# Antibody variants against a putative oxidoreductase

A proline, set in a loop between an aspartate and a histidine, marks the site considered here on a putative oxidoreductase from Enterobacterales. The binder is an antibody Fv with a heavy chain (HC) and a light chain (LC).

Target sequence, possibly a single domain: MNDKIRVGLIGYGYASKTFHAPLIMGTPGLELAAVSSSDETKVKADWPAVSVVSEPRHLFNDPHIDLTRDPDAQRYPFPAGESRVGSR

Starting binder: VH: QVQLVESGGGVVRPGRSLRLSCAASGFTSSNYRDNWVRQAPGKGLEWVAYINSLVNKIQYRDSVKGRFTISRDDSKNTLYLQMNSLRTEDTAVYYCARRERRTWDETDREIITVVWGLGTTVTVSS VL: DIVMTQSPLSLSVTPGEPASISCRSSQSLLSINGKNALDWYLQKPGHSPQLLIYLASDRASGVPDRFSGSGSGTEYTLKISRVEAEDVGVYYCMQSLQFPYTFGQGTKLEIK

Computed backbone of the complex, before any changes:
């Protein structure tokens, strides 16, 4: 039984491209399901099967995405009762 | 045998609070999504709140945001709904429901299961 | 919010005959993983809802093969090839594409 955590990655800058995306894809039990980026082409060049959405809110509001990672915003100001990103 | 059992419903006046519990037993997966869904008398189903077990992703319907809080106690295998500032329009049978997704290696097929509790009744009346 | 519209809202069927229930969504339910995020539930009289169909067309465990789901995008159909007395209840479609999850109004199925 193959029950993976589906990760959405906010942004596809240097940190995402060189560290976070490869780390997710290389970690057993995780899969990179989607990336929010204004430049779909650069994401698809590295990960052709990964979906690209235009804004982070599309990741937060998608029940298919279990975990959303923002490499740049650890103090992200979400109200209580909204989507939360946590590590597991 | 998997089972969800709600409790904590009752009759209260507007402005009061109730806490609903949903006790889970017999489940073996740690990757699940729990929901509260309500049904007003003679009406259809209405989604209320969601929590993802692995990463604590939480969502609410707009009409309950700021009044209701969904939470879990993993040591008791229990899902909660804290309902504050209750209104007459919150009158309903409240169900908890657990959605699980599994993938089989040889077919890459997704299998989804949804288990519902029996429901607990909340009546908010003057 | 995605509005889910069912038709008919009430259906009276002779035992052994087919039944069909439609569900339309206000926007496509095609998810980023290429699946249509549409469930069908049955609520029998006096009971909790139970899952019949998920991902538009996949039958839940223990659901008889006389139940089938089809459709994509904004239009979905639940079919019962031969209605039995135990099929009585209210049928709901639900979208799981995005929060808030939303249900159709329900279709009450009765036996003639």

Every structure and binding outcome below comes from computation, not experiment. Numbering runs sequentially along each chain rather than following an antibody scheme. Binder residues carry HC or LC, and unprefixed residues belong to the target. Each trial is compared with the parent sequence, the best design up to that point, and only improved variants are carried forward.

## Trial 1

With LC Y101->F in place, the binder is predicted to roughly match the parent sequence. In CDR-L3, LC F101 rests against P63, a contact that needs no hydroxyl. The starting design has no reliable pose for comparison and remains the parent sequence.

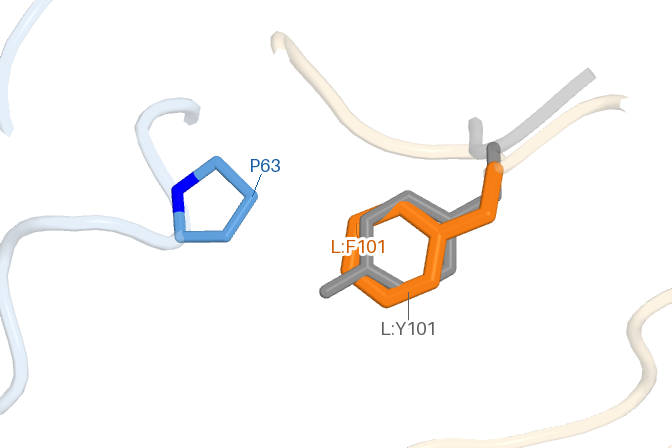
LC Y101->F beside P63, with the old side chain in gray, the new one in orange and the target in blue. Throughout, dashed lines are the polar contacts of just the one model drawn; a bond that most other predictions lack is treated as absent in the text.

## Trial 2

This trial concerns LC N33->Y: predicted binding improves. The complex now has a defined pose, in which this CDR-L1 tyrosine lies against A33, S51, D62 and H64 and hydrogen-bonds to D62. A broad ring with a polar tip plausibly suits this mixed surface. The mutation is carried forward.

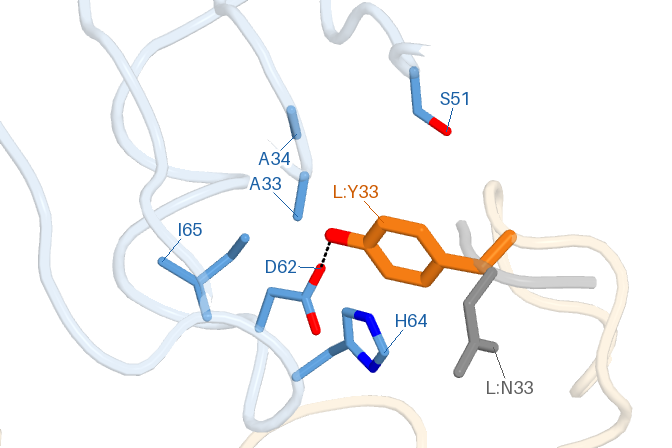
LC N33->Y with A33, S51, D62 and H64.

## Trial 3

HC T103->H with LC Y33->N is expected to weaken binding. HC T103 in CDR-H3 only grazes N2, whereas LC Y33 supplies packing and the bond to D62. The variant cannot be placed reliably, which is consistent with undoing trial 2, although the histidine may contribute.

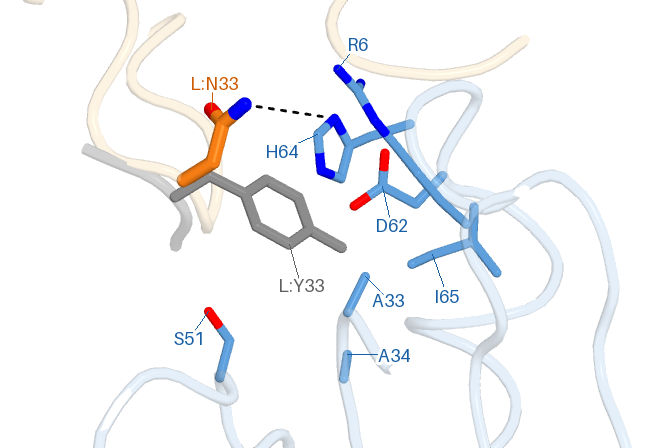
LC Y33->N with R6, A33, S51, D62 and H64.

## Trial 4

Here HC Y50->M is examined, and modelled binding is diminished. The CDR-H2 tyrosine brushes P63, while methionine makes no lasting target contact. HC R33 gains hydrogen bonds to the P63 and I65 backbone, so the contacts do not readily explain the decline.

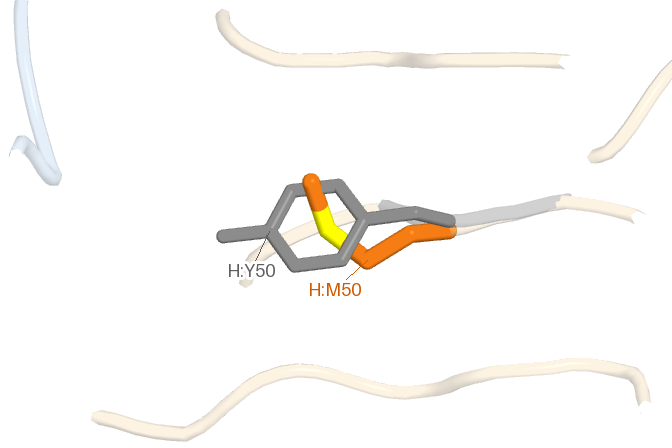
HC Y50->M, with the old binder overlaid on the new pose and no target residue close enough to draw.

## Trial 5

By the model's reckoning, the variant with LC I32->S and LC L97->H binds more weakly than the parent sequence. LC I32 packs against S51 and bonds to it through its own backbone, while serine offers only a hydrogen bond. LC H97, like the leucine, skims D62 and P63. Lost packing may matter, but neither mutation is isolated.

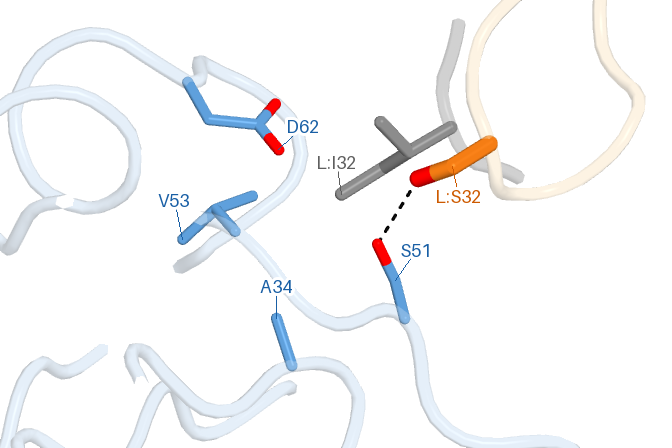
LC I32->S with A34, S51, V53 and D62.

## Trial 6

With HC D105->Q and LC Y33->L in place, the binder is predicted to underperform the parent sequence. No dependable pose emerges. HC D105 has only a faint contact with N2 to lose, whereas leucine lacks both the ring of LC Y33 and its hydroxyl for D62, the likelier cost.

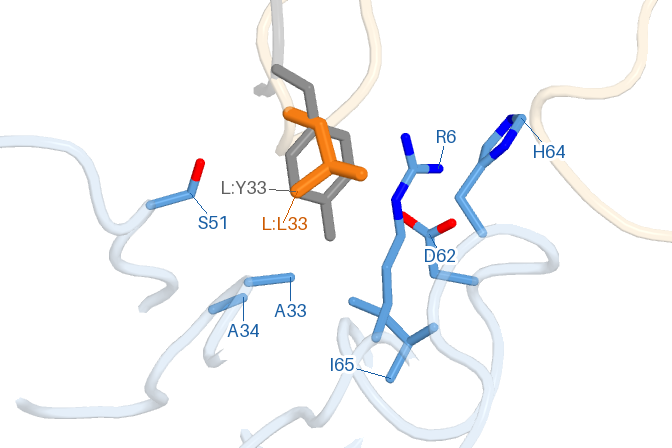
LC Y33->L with A33, S51, D62 and H64.

## Trial 7

HC R102->L is expected to leave binding about as it is. The CDR-H3 arginine hardly reaches M1, and leucine settles against it. This hydrophobic contact may add little because chain termini tend to be mobile.

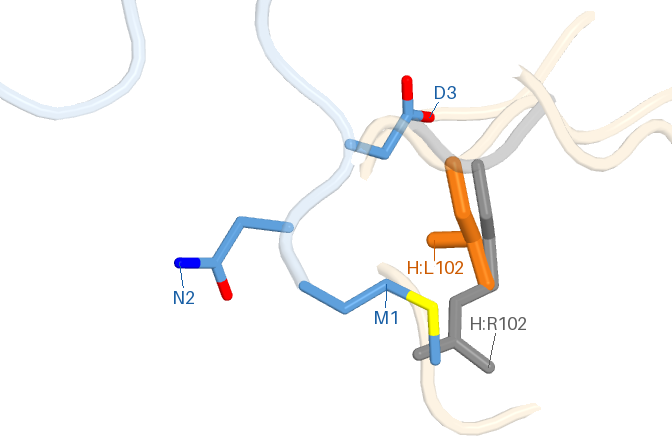
HC R102->L with M1, N2 and D3.

## Trial 8

Here HC K57->W and HC D105->S are examined. Computed binding is greatly diminished, and the pose becomes uncertain. HC K57 in CDR-H2 packs against F60 and hydrogen-bonds to the backbone of L59, F60, D62 and I65. Its ammonium group suits the carbonyls at a helix end in a way tryptophan cannot. That loss probably outweighs the marginal contact of HC D105 with N2.

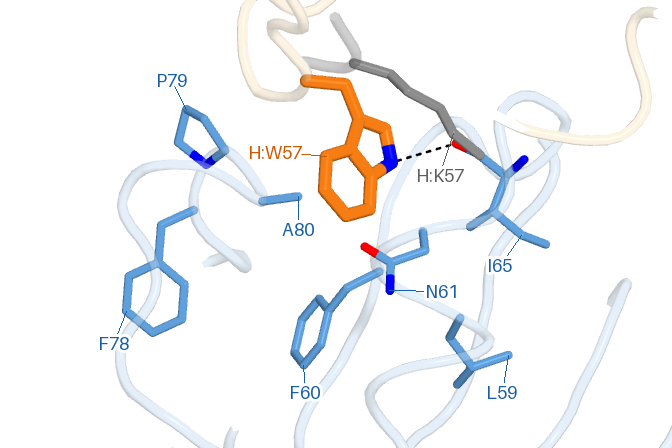
HC K57->W with L59, F60, N61 and I65.

## Trial 9

By the model's reckoning, HC E110->R with LC F99->L gives a far weaker binder, with no trustworthy pose. In the parent sequence, LC F99 covers N61 and P63 and shares a backbone hydrogen bond with N61, while HC E110 just reaches H64. The lost ring, the charge reversal or both could be responsible.

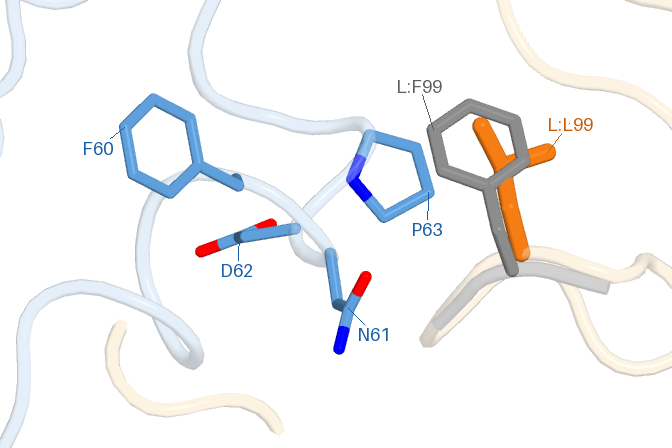
LC F99->L overlaid on the earlier pose, with F60, N61, D62 and P63.

## Trial 10

With HC N56->D and LC Y33->K in place, the binder falls behind the parent sequence in the model. LC K33 forms a salt bridge with E31 and still meets A33 and H64, but gives up S51 and D62. HC D56 loses the asparagine's packing on L67 and only grazes V85, and HC Q59 loses its bond to the F60 backbone. The new charge pair apparently cannot offset these losses.

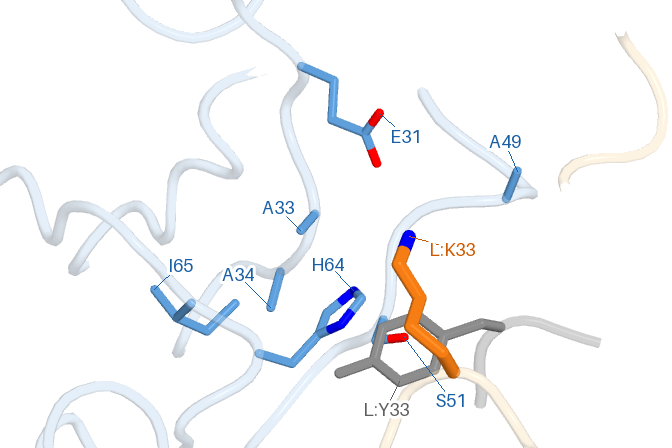
LC Y33->K with E31, A33, S51 and H64.

## Trial 11

The mutations at issue are LC L97->V and LC F99->L: predicted binding worsens. LC L99 keeps the backbone bond and packing with N61 but loses P63, and LC V97 stays peripheral. LC Y33 also shifts from A33 and S51 toward R6. Aromatic rings pack well on proline, so the missing phenylalanine is a plausible link with trial 9.

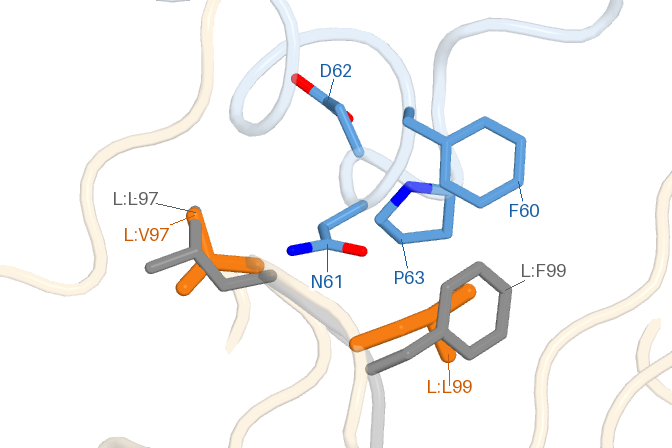
LC F99->L and LC L97->V with F60, N61, D62 and P63.

## Trial 12

HC N31->K with LC L97->I is expected to leave binding essentially unchanged. In CDR-H1, lysine gives up the asparagine's hydrogen bonds to D3 and the K4 backbone but extends its packing from D3 to I5, perhaps an even trade. LC I97 touches N61, D62 and P63 as lightly as leucine does.

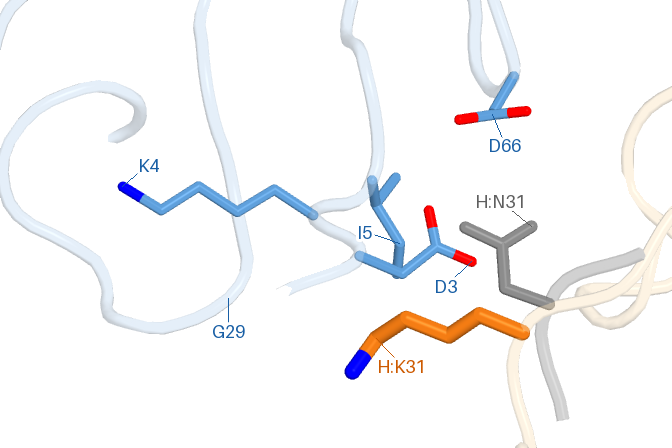
HC N31->K with D3, K4, I5 and D66.

## Trial 13

Here LC I32->N and LC Y33->Q are examined, and modelled binding is reduced. LC N32 still lies against S51 but loses the backbone bond. LC Q33 bonds to S51 instead of D62 and keeps only H64 as a packing partner. A slender amide seems a poor substitute for the ring, though both mutations may count.

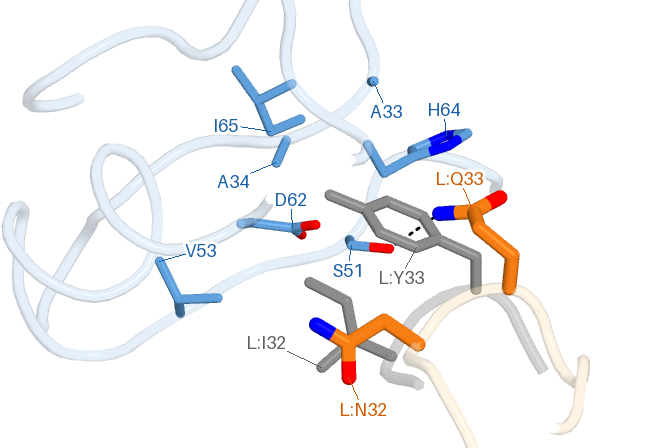
LC Y33->Q and LC I32->N with A33, S51, D62 and H64.

## Trial 14

By the model's reckoning, the variant with HC N56->Q and LC L97->F binds about as well as the parent sequence. HC Q56 keeps L67 and adds a backbone bond with R84, possibly offset by HC Q59 losing its bond to F60. LC F97 remains at the fringe of D62 and P63 despite its size.

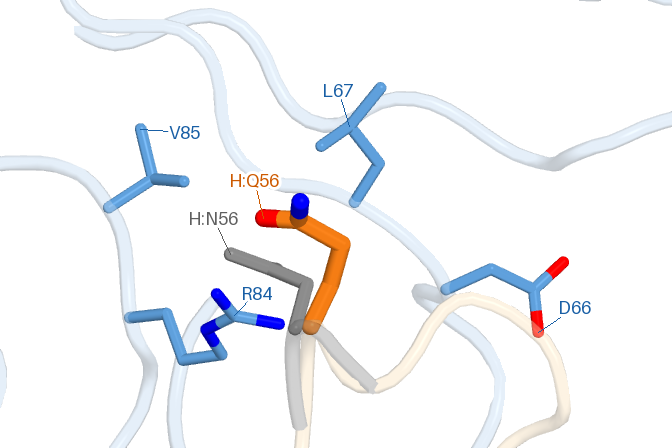
HC N56->Q with D66, L67, R84 and V85, the old binder overlaid on the new pose.

## Trial 15

With HC R33->W and LC S96->T in place, the binder is predicted to fall far below the parent sequence, and its placement is unresolved. HC R33 in CDR-H1 forms a salt bridge with D66 despite the nearby positive charge of R6, while LC S96 merely brushes P63. Replacing that bridge with a bulky neutral ring is the more likely cause.

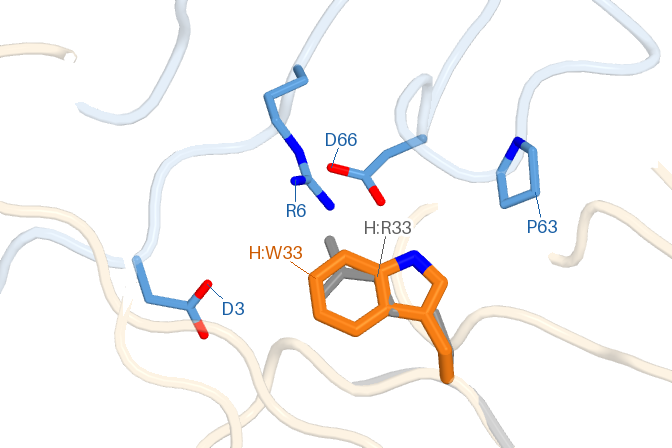
HC R33->W overlaid on the earlier pose, with D3, R6, P63 and D66.

## Trial 16

This trial concerns LC A37->Y and LC Y101->F: predicted binding improves. In CDR-L1, LC Y37 reaches H64, where alanine makes no steady contact, and either ring at LC 101 sits against P63. HC N31 gains bonds to D3 and D66, and HC L54 meets D66. Meanwhile LC Y33 releases H64, and the bonds from HC K57 to L59 and HC Q59 to F60 lapse.

Trial 1 hints that the new tyrosine matters more, but its background differs. Both mutations are carried forward.

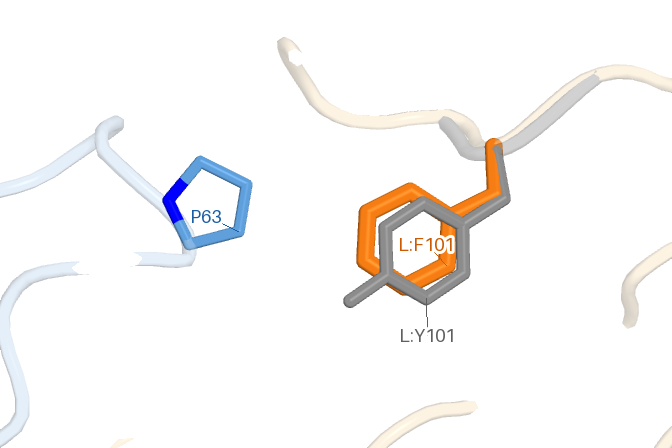
LC Y101->F beside P63, the old binder overlaid on the new pose.

## Trial 17

HC N56->Y with LC S96->D is expected to improve binding. HC N56 bonds to the D66 backbone in the current parent sequence, whereas tyrosine lies along strand residues L67 and T68 and bonds to the T68 backbone. LC D96 keeps the serine's backbone bond to H64. HC K57 regains L59, while HC N31 rearranges on D3 and loses D66. Wider strand coverage may explain the gain, but the mutations are not separated, and both are kept.

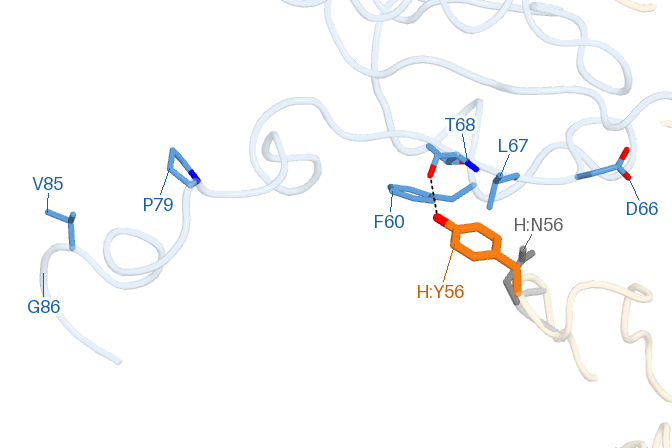
HC N56->Y with F60, D66, L67 and T68.

## Trial 18

Here HC R101->H is examined, and computed binding is diminished. The CDR-H3 arginine packs along R6, despite their like charges, and forms a salt bridge with E31. Histidine, shorter and mostly neutral, only skims N2 and D3, and HC R33 now sits close to R6. The position appears to need arginine's reach and charge, and the mutation is dropped.

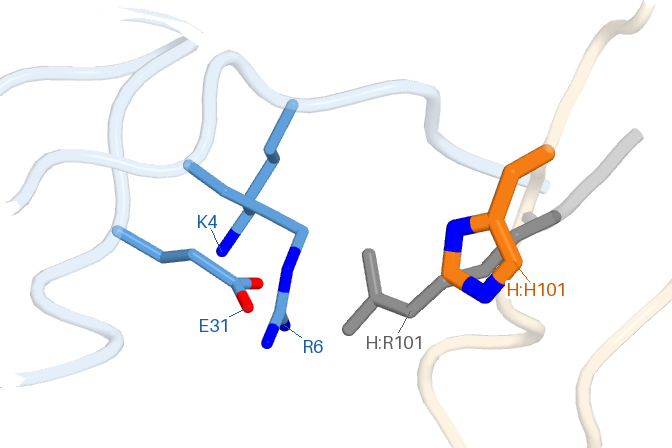
HC R101->H with K4, R6 and E31.

## The resulting design

The best design is that of trial 17, carrying HC N56->Y, LC N33->Y, LC A37->Y, LC S96->D and LC Y101->F. It has a confidently modelled interface and is predicted to bind far better than the start.

Final binder: VH: QVQLVESGGGVVRPGRSLRLSCAASGFTSSNYRDNWVRQAPGKGLEWVAYINSLVYKIQYRDSVKGRFTISRDDSKNTLYLQMNSLRTEDTAVYYCARRERRTWDETDREIITVVWGLGTTVTVSS VL: DIVMTQSPLSLSVTPGEPASISCRSSQSLLSIYGKNYLDWYLQKPGHSPQLLIYLASDRASGVPDRFSGSGSGTEYTLKISRVEAEDVGVYYCMQDLQFPFTFGQGTKLEIK

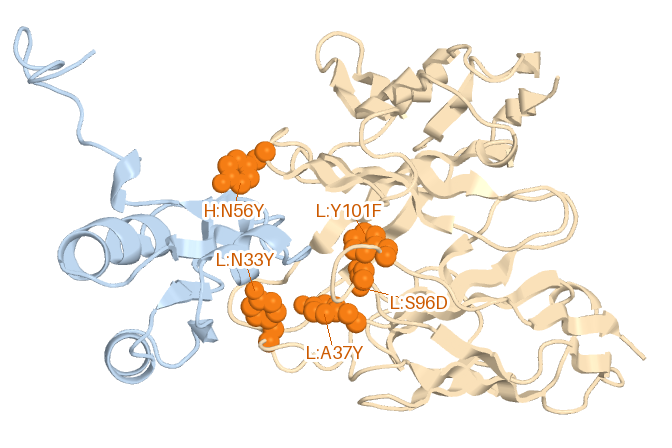
The final complex, with the target in pale blue, the binder in pale orange and side chains that differ from the start as orange spheres.

## What the target wants

The predictions favor aromatic side chains around the D62–H64 loop. The clearest case is tyrosine at LC 33, which combines packing with a hydrogen bond to D62. With support only from paired mutations, they also favor tyrosine at LC 37 against H64, phenylalanine at LC 99 against P63 and tyrosine at HC 56 along L67 and T68. Either phenylalanine or tyrosine covers P63 from LC 101.

On the heavy chain, they favor long, positive side chains with specific partners: HC K57 for the backbone around F60, HC R33 for D66 and HC R101 for E31. HC 31, HC 102 and LC 97 appear more tolerant.

The predictions argue against replacing those basic residues with rings, or trading the rings at LC 33 and LC 99 for nonaromatic side chains. Variants with methionine at HC 50 or a small polar residue at LC 32 also fare worse.